The target is a VWFA (von Willebrand factor type A) domain-containing protein from stony corals, the Scleractinia. The sequence shown may be just one domain of it.

Target sequence: MVILLDSSASVPEDVFETTKKFASDLVKRFDTSKDRAHVAVLSYSQYVHTERRFDDDPSQESILKAIDGVNYEGSFSRLDSALDILHNKIFKKKHGARSSRNDVKKVVVVVTDGFSSLGIEFTKKLAGTLKRTGVNVFSVGTSGRVYKAELDELVSKPSEAHQLTRDLTKGAFTKDEVKRFAKEICGKKE

Its binding site consists mostly of loops, offering exposed backbone among hydrophobic side chains. The binder is a helical miniprotein of 93 residues.

Starting binder: SLLFDKLKKLVENPDVDVEEAKKVIEEIKKQGDNFFEVMSILGSPAYLYALAGNKEPAKKVIEVMRFAKKLYGGKYGPRYATPLIEFIEEFLN

In silico complex, binder last:
């Protein structure tokens, strides 16, 4: 699972800290201690930062420490570059991605307000490439108003099943919301 | 919205009507703080024109982006609009 955090100026810094808490709470819903869910963490604004790779220390403590250490950039939004790096580097075997032949679920969770600075055409192209290689793309909206047209191009279909949205200026996601979203990622029904 | 769709069509036409695009952005702003939506609509065609070597349409959309930066004021300029515009302009050289 890749967690991709939008640290652009459209996400206020205090909201960004709340998105890091969401990412931490989401990771706690998965067993990462053995040959379980591998977690990579990236952030993006003007630049893409690889905070950890799949083959880094698999302990939950290591993953949570990496998330806590993510810095806010506060510039324009290069979601296009982030998606390109996911396809060309992060999901490659030589960069720590699993080559397991048995049901390896490839997931990206993009925590964003739903728009990129270089726009919907690049998002459509680059997210499309990921999804064609078997990556399931989910989004977590950071405000009550998201750029829905771009989020619909970003996420896997059906779009409603791959999106969770909350105005984080009005409160964090509840434990039940995080738990339900984690089940959608796993494909479990509860 | 109809206004977002109108703006998109204006800047996706290589004969970019800069003055009409500016008017549409003014109307969008009257409806609320839509700065990031506006910049997302402008960024794609500006960058695509620049990559294709279509310098005149690219410069026209960049002019619209500078207008949006000025219209919305200083809280968006230094961290979002200026570095984005400068990034795209590097591809015009």

At the start, binder helix 3 meets the target's Ala9, Ser10, Ser116, Leu118 and Phe122, while helix 5 gathers around the target's Phe76. All structures here, and all verdicts on whether binding rises, falls or holds steady, are computed rather than measured. Each mutant is made from and compared with the template, the best design so far.

## Mutant 1

Is D33G+E37R+F91Q predicted to be affinity-enhancing, affinity-reducing or affinity-neutral?

Result: Affinity-enhancing, by prediction, and this mutant becomes the template. In binder helix 3, Glu37 has no stable partner, whereas Arg37 lies against the target's Phe115, a pairing that suits arginine's flat, charged tip. Binder loop residue 33 gives up a backbone hydrogen bond to the target's Arg145 and now only grazes it. Position 91 stays off the interface, and the binder's Tyr76 gains contact with the target's Ala9. Arg37 is a plausible contributor, but the mutations cannot be credited separately.

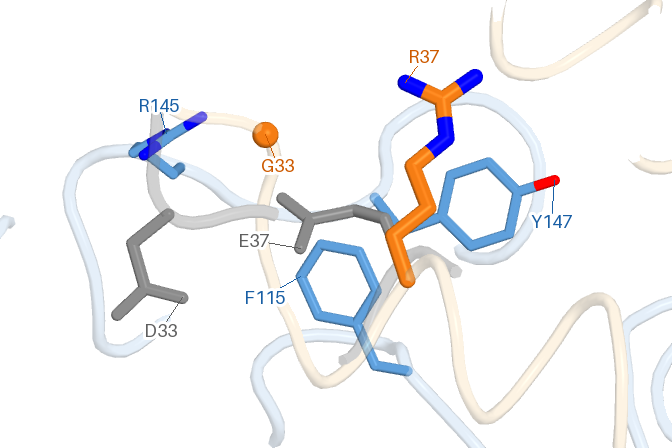
E37R and D33G near target Phe115, Arg145 and Tyr147, with old side chains gray, new ones orange and target residues blue. In every panel, a dashed line is a polar contact in that particular model; the description keeps to bonds found in a majority of the models.

## Mutant 2

Could L84M give the binder a tighter hold on the target?

Result: No, a much looser hold is predicted. The template's Leu84, in helix 5, rests against the target's Phe76 and Ser117. With methionine, no reliable bound arrangement emerges. Both residues are hydrophobic, so this spot may need leucine's shorter, branched shape.

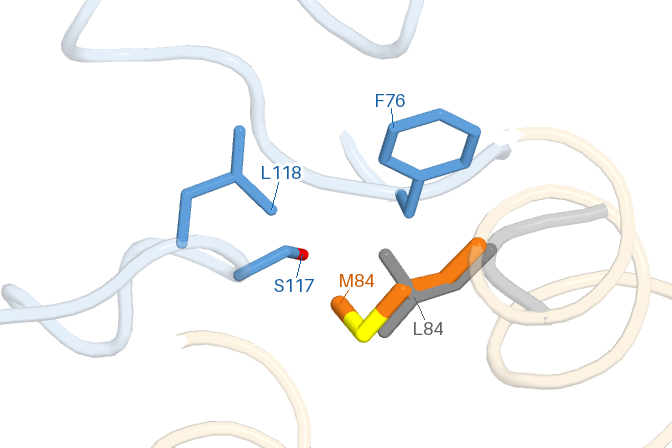
L84M laid onto the template's pose, beside target Phe76, Ser117 and Leu118.

## Mutant 3

What's the predicted binding outcome of Y49H?

Result: A predicted improvement, so His49 joins the template. Neither tyrosine nor histidine at this helix 3 position makes lasting contact with the target, and the binder's Arg79 loses its packing against the target's Gly74. The contacts do not explain the gain.

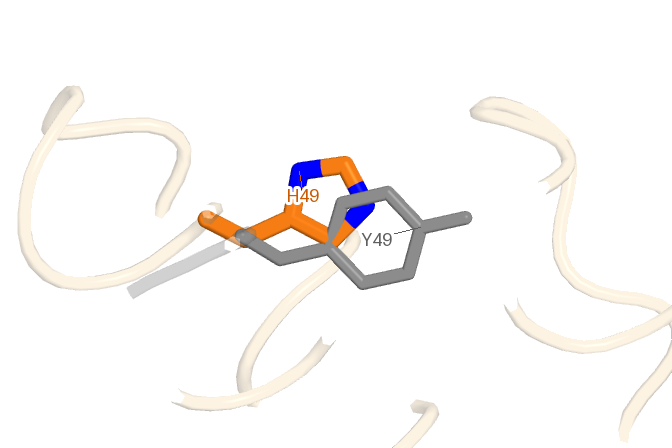
Y49H, with no target residue close enough to draw.

## Mutant 4

If the budget covers only mutants expected to improve binding, does F36L+S40L+R79M qualify?

Result: It doesn't; predicted binding falls sharply, and the binder cannot be placed with confidence. In the template's helix 3, Phe36 touches the target's Ser10 and Phe115, and Ser40 hydrogen-bonds to the backbone of target Ser116. Binder Arg79, in helix 5, only brushes the loop around target Gly74. Leucine cannot replace serine's hydroxyl, which is one possible cause among these changes.

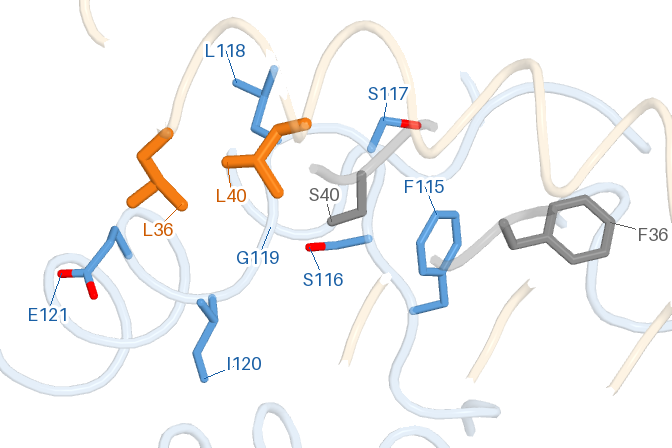
S40L and F36L beside the target stretch from Phe115 to Glu121.

## Mutant 5

Is the modelled effect of S44D on interface affinity enhancing, neutral or detrimental?

Result: Strongly detrimental in the model, with no convincing complex. The binder's Ser44, in helix 3, hydrogen-bonds to the backbone of target Leu118. Aspartate is larger, charged and normally unable to donate a side-chain hydrogen bond, so it probably fits poorly this close to the loop.

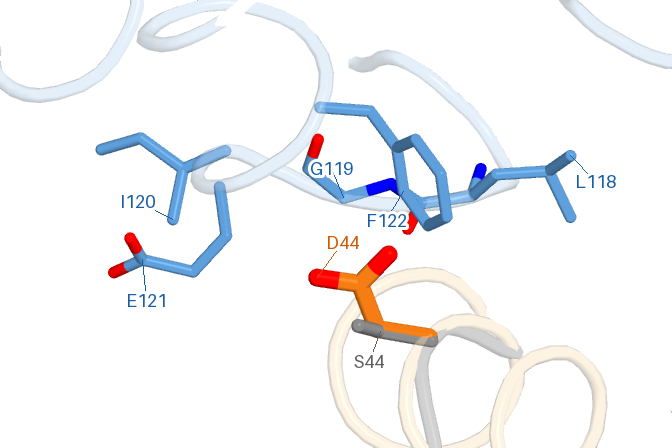
S44D laid onto the template's pose, beside target residues Leu118 to Phe122.

## Mutant 6

Should we expect N93Q to boost binding?

Result: No, expect about the same binding. The binder's C-terminal residue has no persistent target contact as either amide, which fits the neutral outcome. The template keeps Asn93.

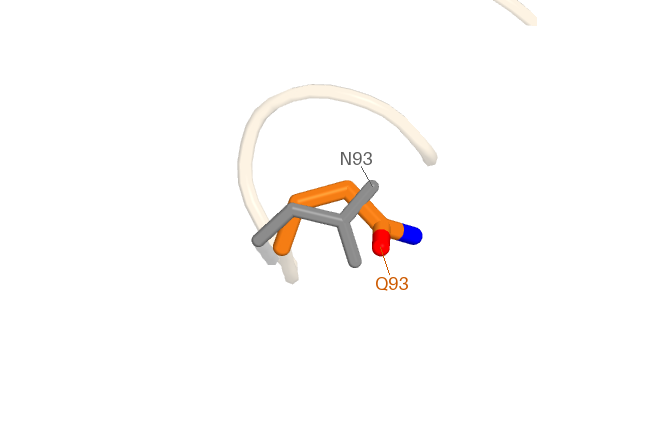
N93Q, with no target residue near enough to show.

## Mutant 7

How would you categorise F36I+R37W+F87I: likely to enhance, reduce or preserve affinity?

Result: It is predicted to reduce affinity greatly. Binder position 36 trades the target's Phe115 for Ala9, position 37 trades the target's Tyr147 for Arg145, and position 87, in helix 5, keeps target Phe76 but loses Arg78. The binder's Asn34 also leaves target Phe115. New contacts elsewhere, with the target's Gly74, Ser117 and Phe122, evidently do not compensate. Isoleucine may be a poor substitute for broad aromatic rings, though the tryptophan could share the blame.

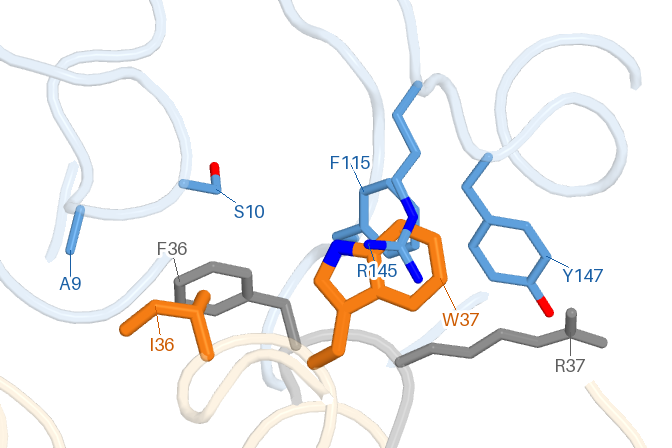
F36I and R37W among target Ala9, Ser10, Phe115, Arg145 and Tyr147.

## Mutant 8

Could F36W+L84A+F87W tighten the binder's hold?

Result: No, the computed hold is far looser, with no dependable binding position. In the template, Phe36 meets target Ser10 and Phe115, while Leu84 and Phe87 both lean on target Phe76. Enlarging the rings while shrinking the leucine may create crowding alongside a gap.

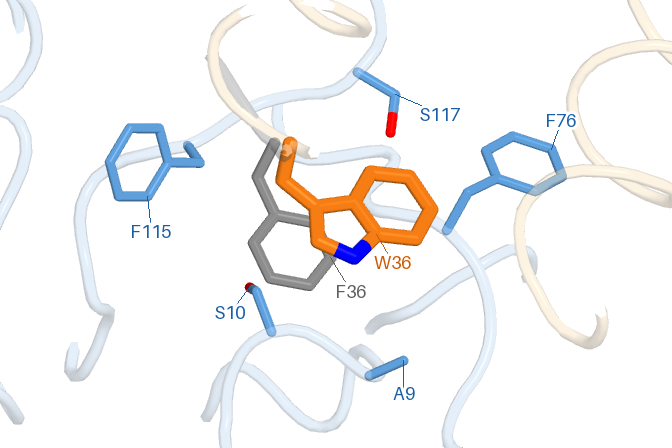
F36W laid onto the template's pose, near target Ala9, Ser10, Phe76, Phe115 and Ser117.

## Mutant 9

What does E90Q do to predicted binding?

Result: It improves predicted binding, and Gln90 is carried forward. This helix 5 position has no sustained target contact before or after. Elsewhere, binder Phe36 gains the target's Ala9, and binder Tyr76 settles against target Pro12 and hydrogen-bonds to the backbone of target Glu13. Removing the negative charge may help indirectly by adjusting how the binder sits.

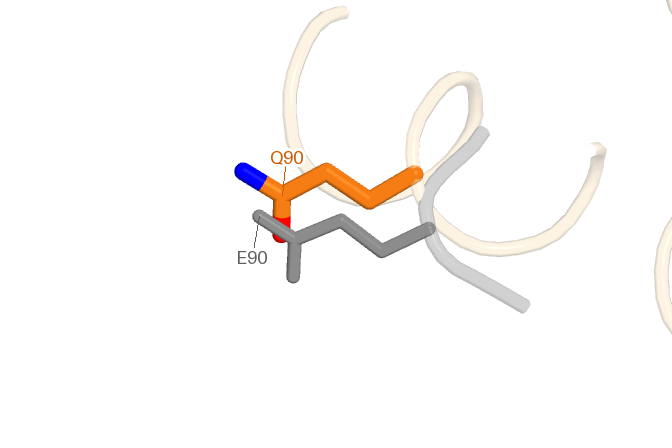
E90Q, with no target residue within drawing range.

## Mutant 10

On a budget reserved for predicted gains, does V18L+G32D+L48I make the cut?

Result: It doesn't; modelled binding drops steeply. The mutated binder positions keep their roles: 18, in helix 2, stays off the interface; 32, in a loop, retains its backbone hydrogen bond to target Arg145; and 48, in helix 3, still touches target Phe122. However, binder Tyr76 loses target Pro12 and Glu13, and binder Tyr80 loses target Ser10, while binder Arg79 gains a backbone hydrogen bond to target Ser75. This suggests an unfavorable shift of helix 5, traceable to no single mutation.

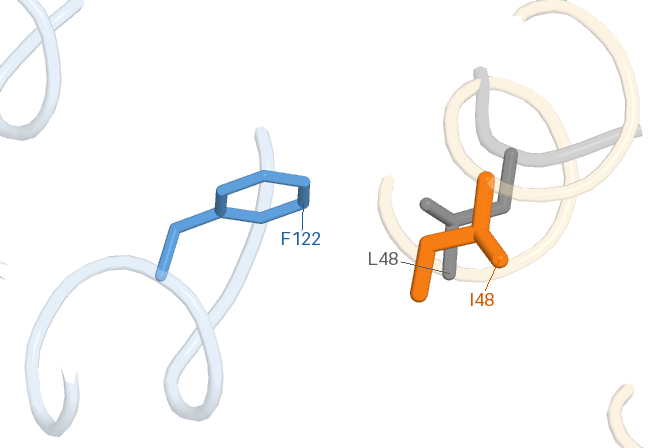
L48I beside target Phe122.

## Mutant 11

Would you classify N34D+S40N+L84Q as enhancing, neutral or detrimental?

Result: Severely detrimental to predicted affinity, leaving the binder's placement uncertain. Each mutation alters a template contact: loop residue Asn34 with target Phe115, Ser40 with the target's Ser116 backbone, and Leu84 with target Phe76 and Ser117. Added charge or polarity beside the aromatic rings could be costly, as could extra bulk at position 40.

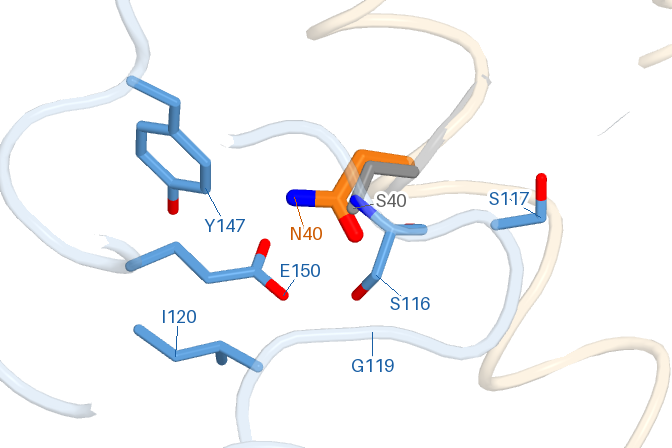
S40N laid onto the template's pose, near target Ser116, Ser117, Tyr147 and Glu150.

## Mutant 12

Is F87Y likely to boost binding?

Result: No, expect a large decline. The template's Phe87 now lies against the target's Phe76 and Leu118. Tyrosine keeps Phe76 but exchanges Leu118 for packing and a hydrogen bond with target Arg78. Meanwhile, binder Tyr76 loses target Pro12 and Glu13, and binder Tyr80 loses target Ser10. Accommodating the hydroxyl may disturb helix 5, costing more than the new bond returns.

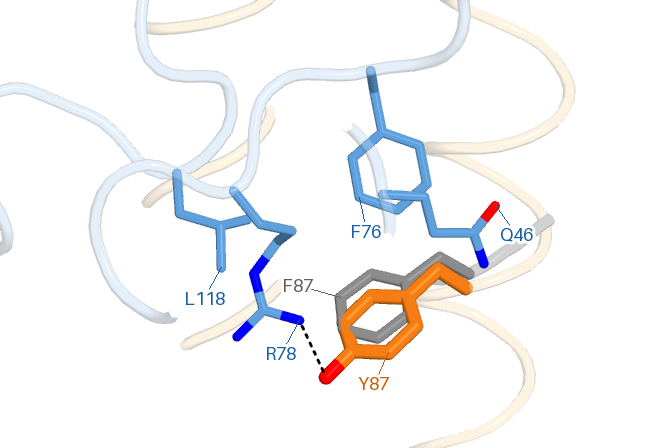
F87Y among target Gln46, Phe76, Arg78 and Leu118.

## Mutant 13

Which category fits Y47I: affinity-enhancing, affinity-reducing or affinity-neutral?

Result: Affinity-reducing, by a wide predicted margin. Either residue at this helix 3 position reaches the target's Leu118 and Phe122. Yet binder Asn34 and Phe36 lose target Phe115, and binder Tyr76 loses target Pro12, although binder Arg79 adds a backbone hydrogen bond to target Ser75. The smaller isoleucine may keep its partners only by shifting the wider interface.

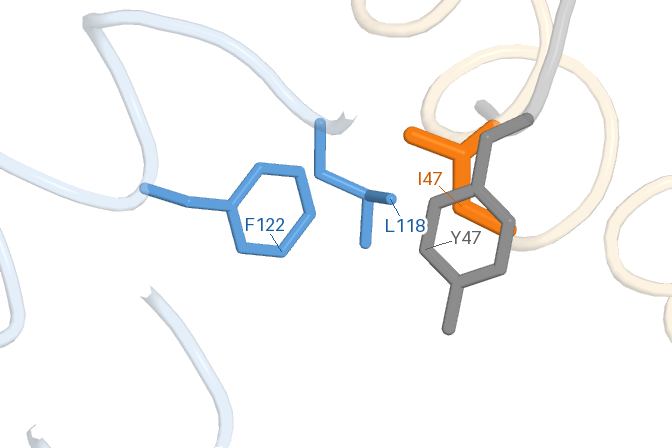
Y47I beside target Leu118 and Phe122.

## Mutant 14

Might Y76W give a firmer grip on the target?

Result: No, a looser grip is predicted. Tryptophan at this helix 5 position keeps the target's Ala9 but loses its Pro12 and the hydrogen bond to its Glu13 backbone. Binder Phe36 also loses target Ala9, and binder Tyr80 loses target Ser10 and Ser77. The missing hydroxyl and bulkier ring are both plausible causes.

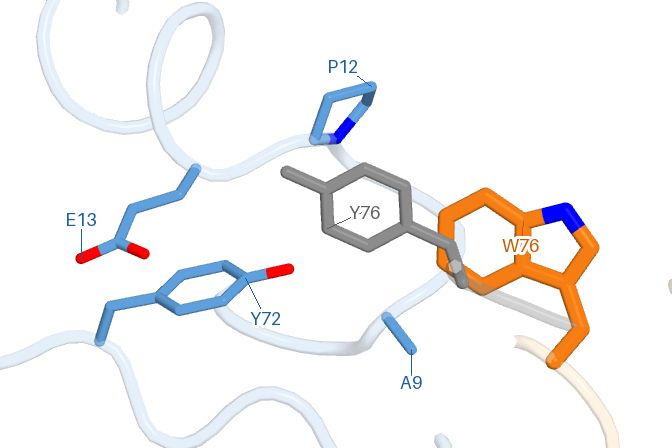
Y76W near target Ala9, Pro12, Glu13 and Tyr72.

## Mutant 15

If only expected improvements earn funding, does F36V+S40A+Y47D qualify?

Result: It doesn't; computed binding is far weaker, and no trustworthy complex emerges. Along binder helix 3, valine removes the ring that meets target Ala9, Ser10 and Phe115, and alanine removes the hydroxyl that bonds to target Ser116. Aspartate puts a charge where tyrosine covers target Leu118 and Phe122. Any of these could contribute.

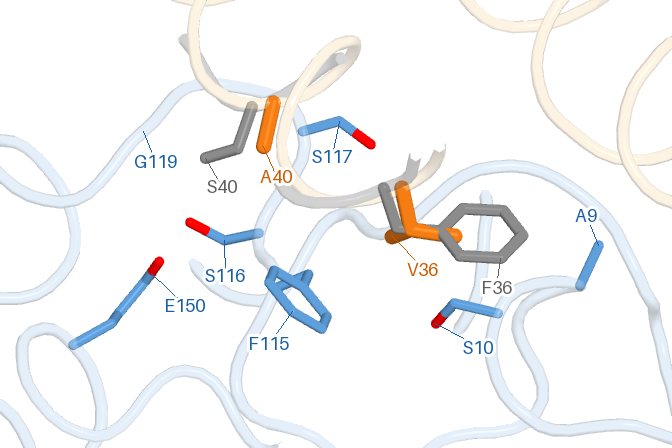
S40A and F36V laid onto the template's pose, near target Ala9, Ser10, Phe115 and Ser116.

## What the target wants

The best design is mutant 9, which carries D33G+E37R+Y49H+E90Q+F91Q. It is predicted to bind far better than the starting design, through a confidently modelled interface.

Final binder: SLLFDKLKKLVENPDVDVEEAKKVIEEIKKQGGNFFRVMSILGSPAYLHALAGNKEPAKKVIEVMRFAKKLYGGKYGPRYATPLIEFIEQQLN

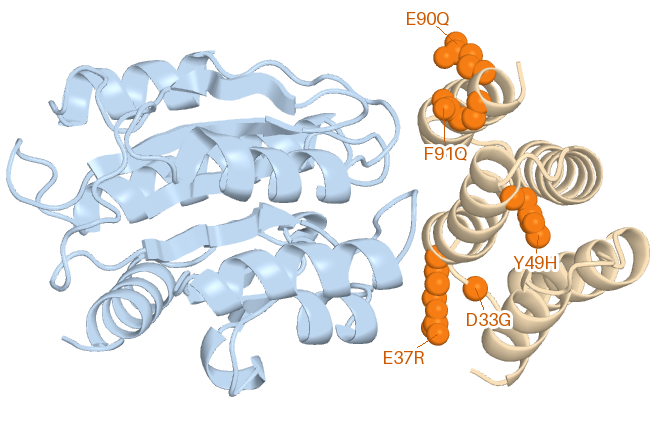
The final complex, with the target pale blue, the binder pale orange and side chains that differ from the start as orange spheres.

On binder helix 3, the predictions favor small hydroxyl side chains, Ser40 and Ser44, against the target's Ser116 and Leu118 backbone. Larger binder residues flank them: Phe36 and Arg37 meet target Phe115, while Tyr47 and Leu48 cover target Phe122.

On helix 5, they favor a close hydrophobic fit of Tyr80, Pro83, Leu84 and Phe87 around target Phe76, with binder Tyr76 reaching the target's Glu13 backbone. Single mutations support keeping the binder's Ser44, Tyr47, Tyr76, Leu84 and Phe87. The evidence for positions 36, 37 and 40 comes from combined mutations, and that for 80 and 83 from contacts alone.

The predictions argue against aspartate beside the target's Leu118 backbone, and against even conservative core swaps such as L84M and F87Y. They favor preserving that core and adjusting residues outside it, as Y49H and E90Q do.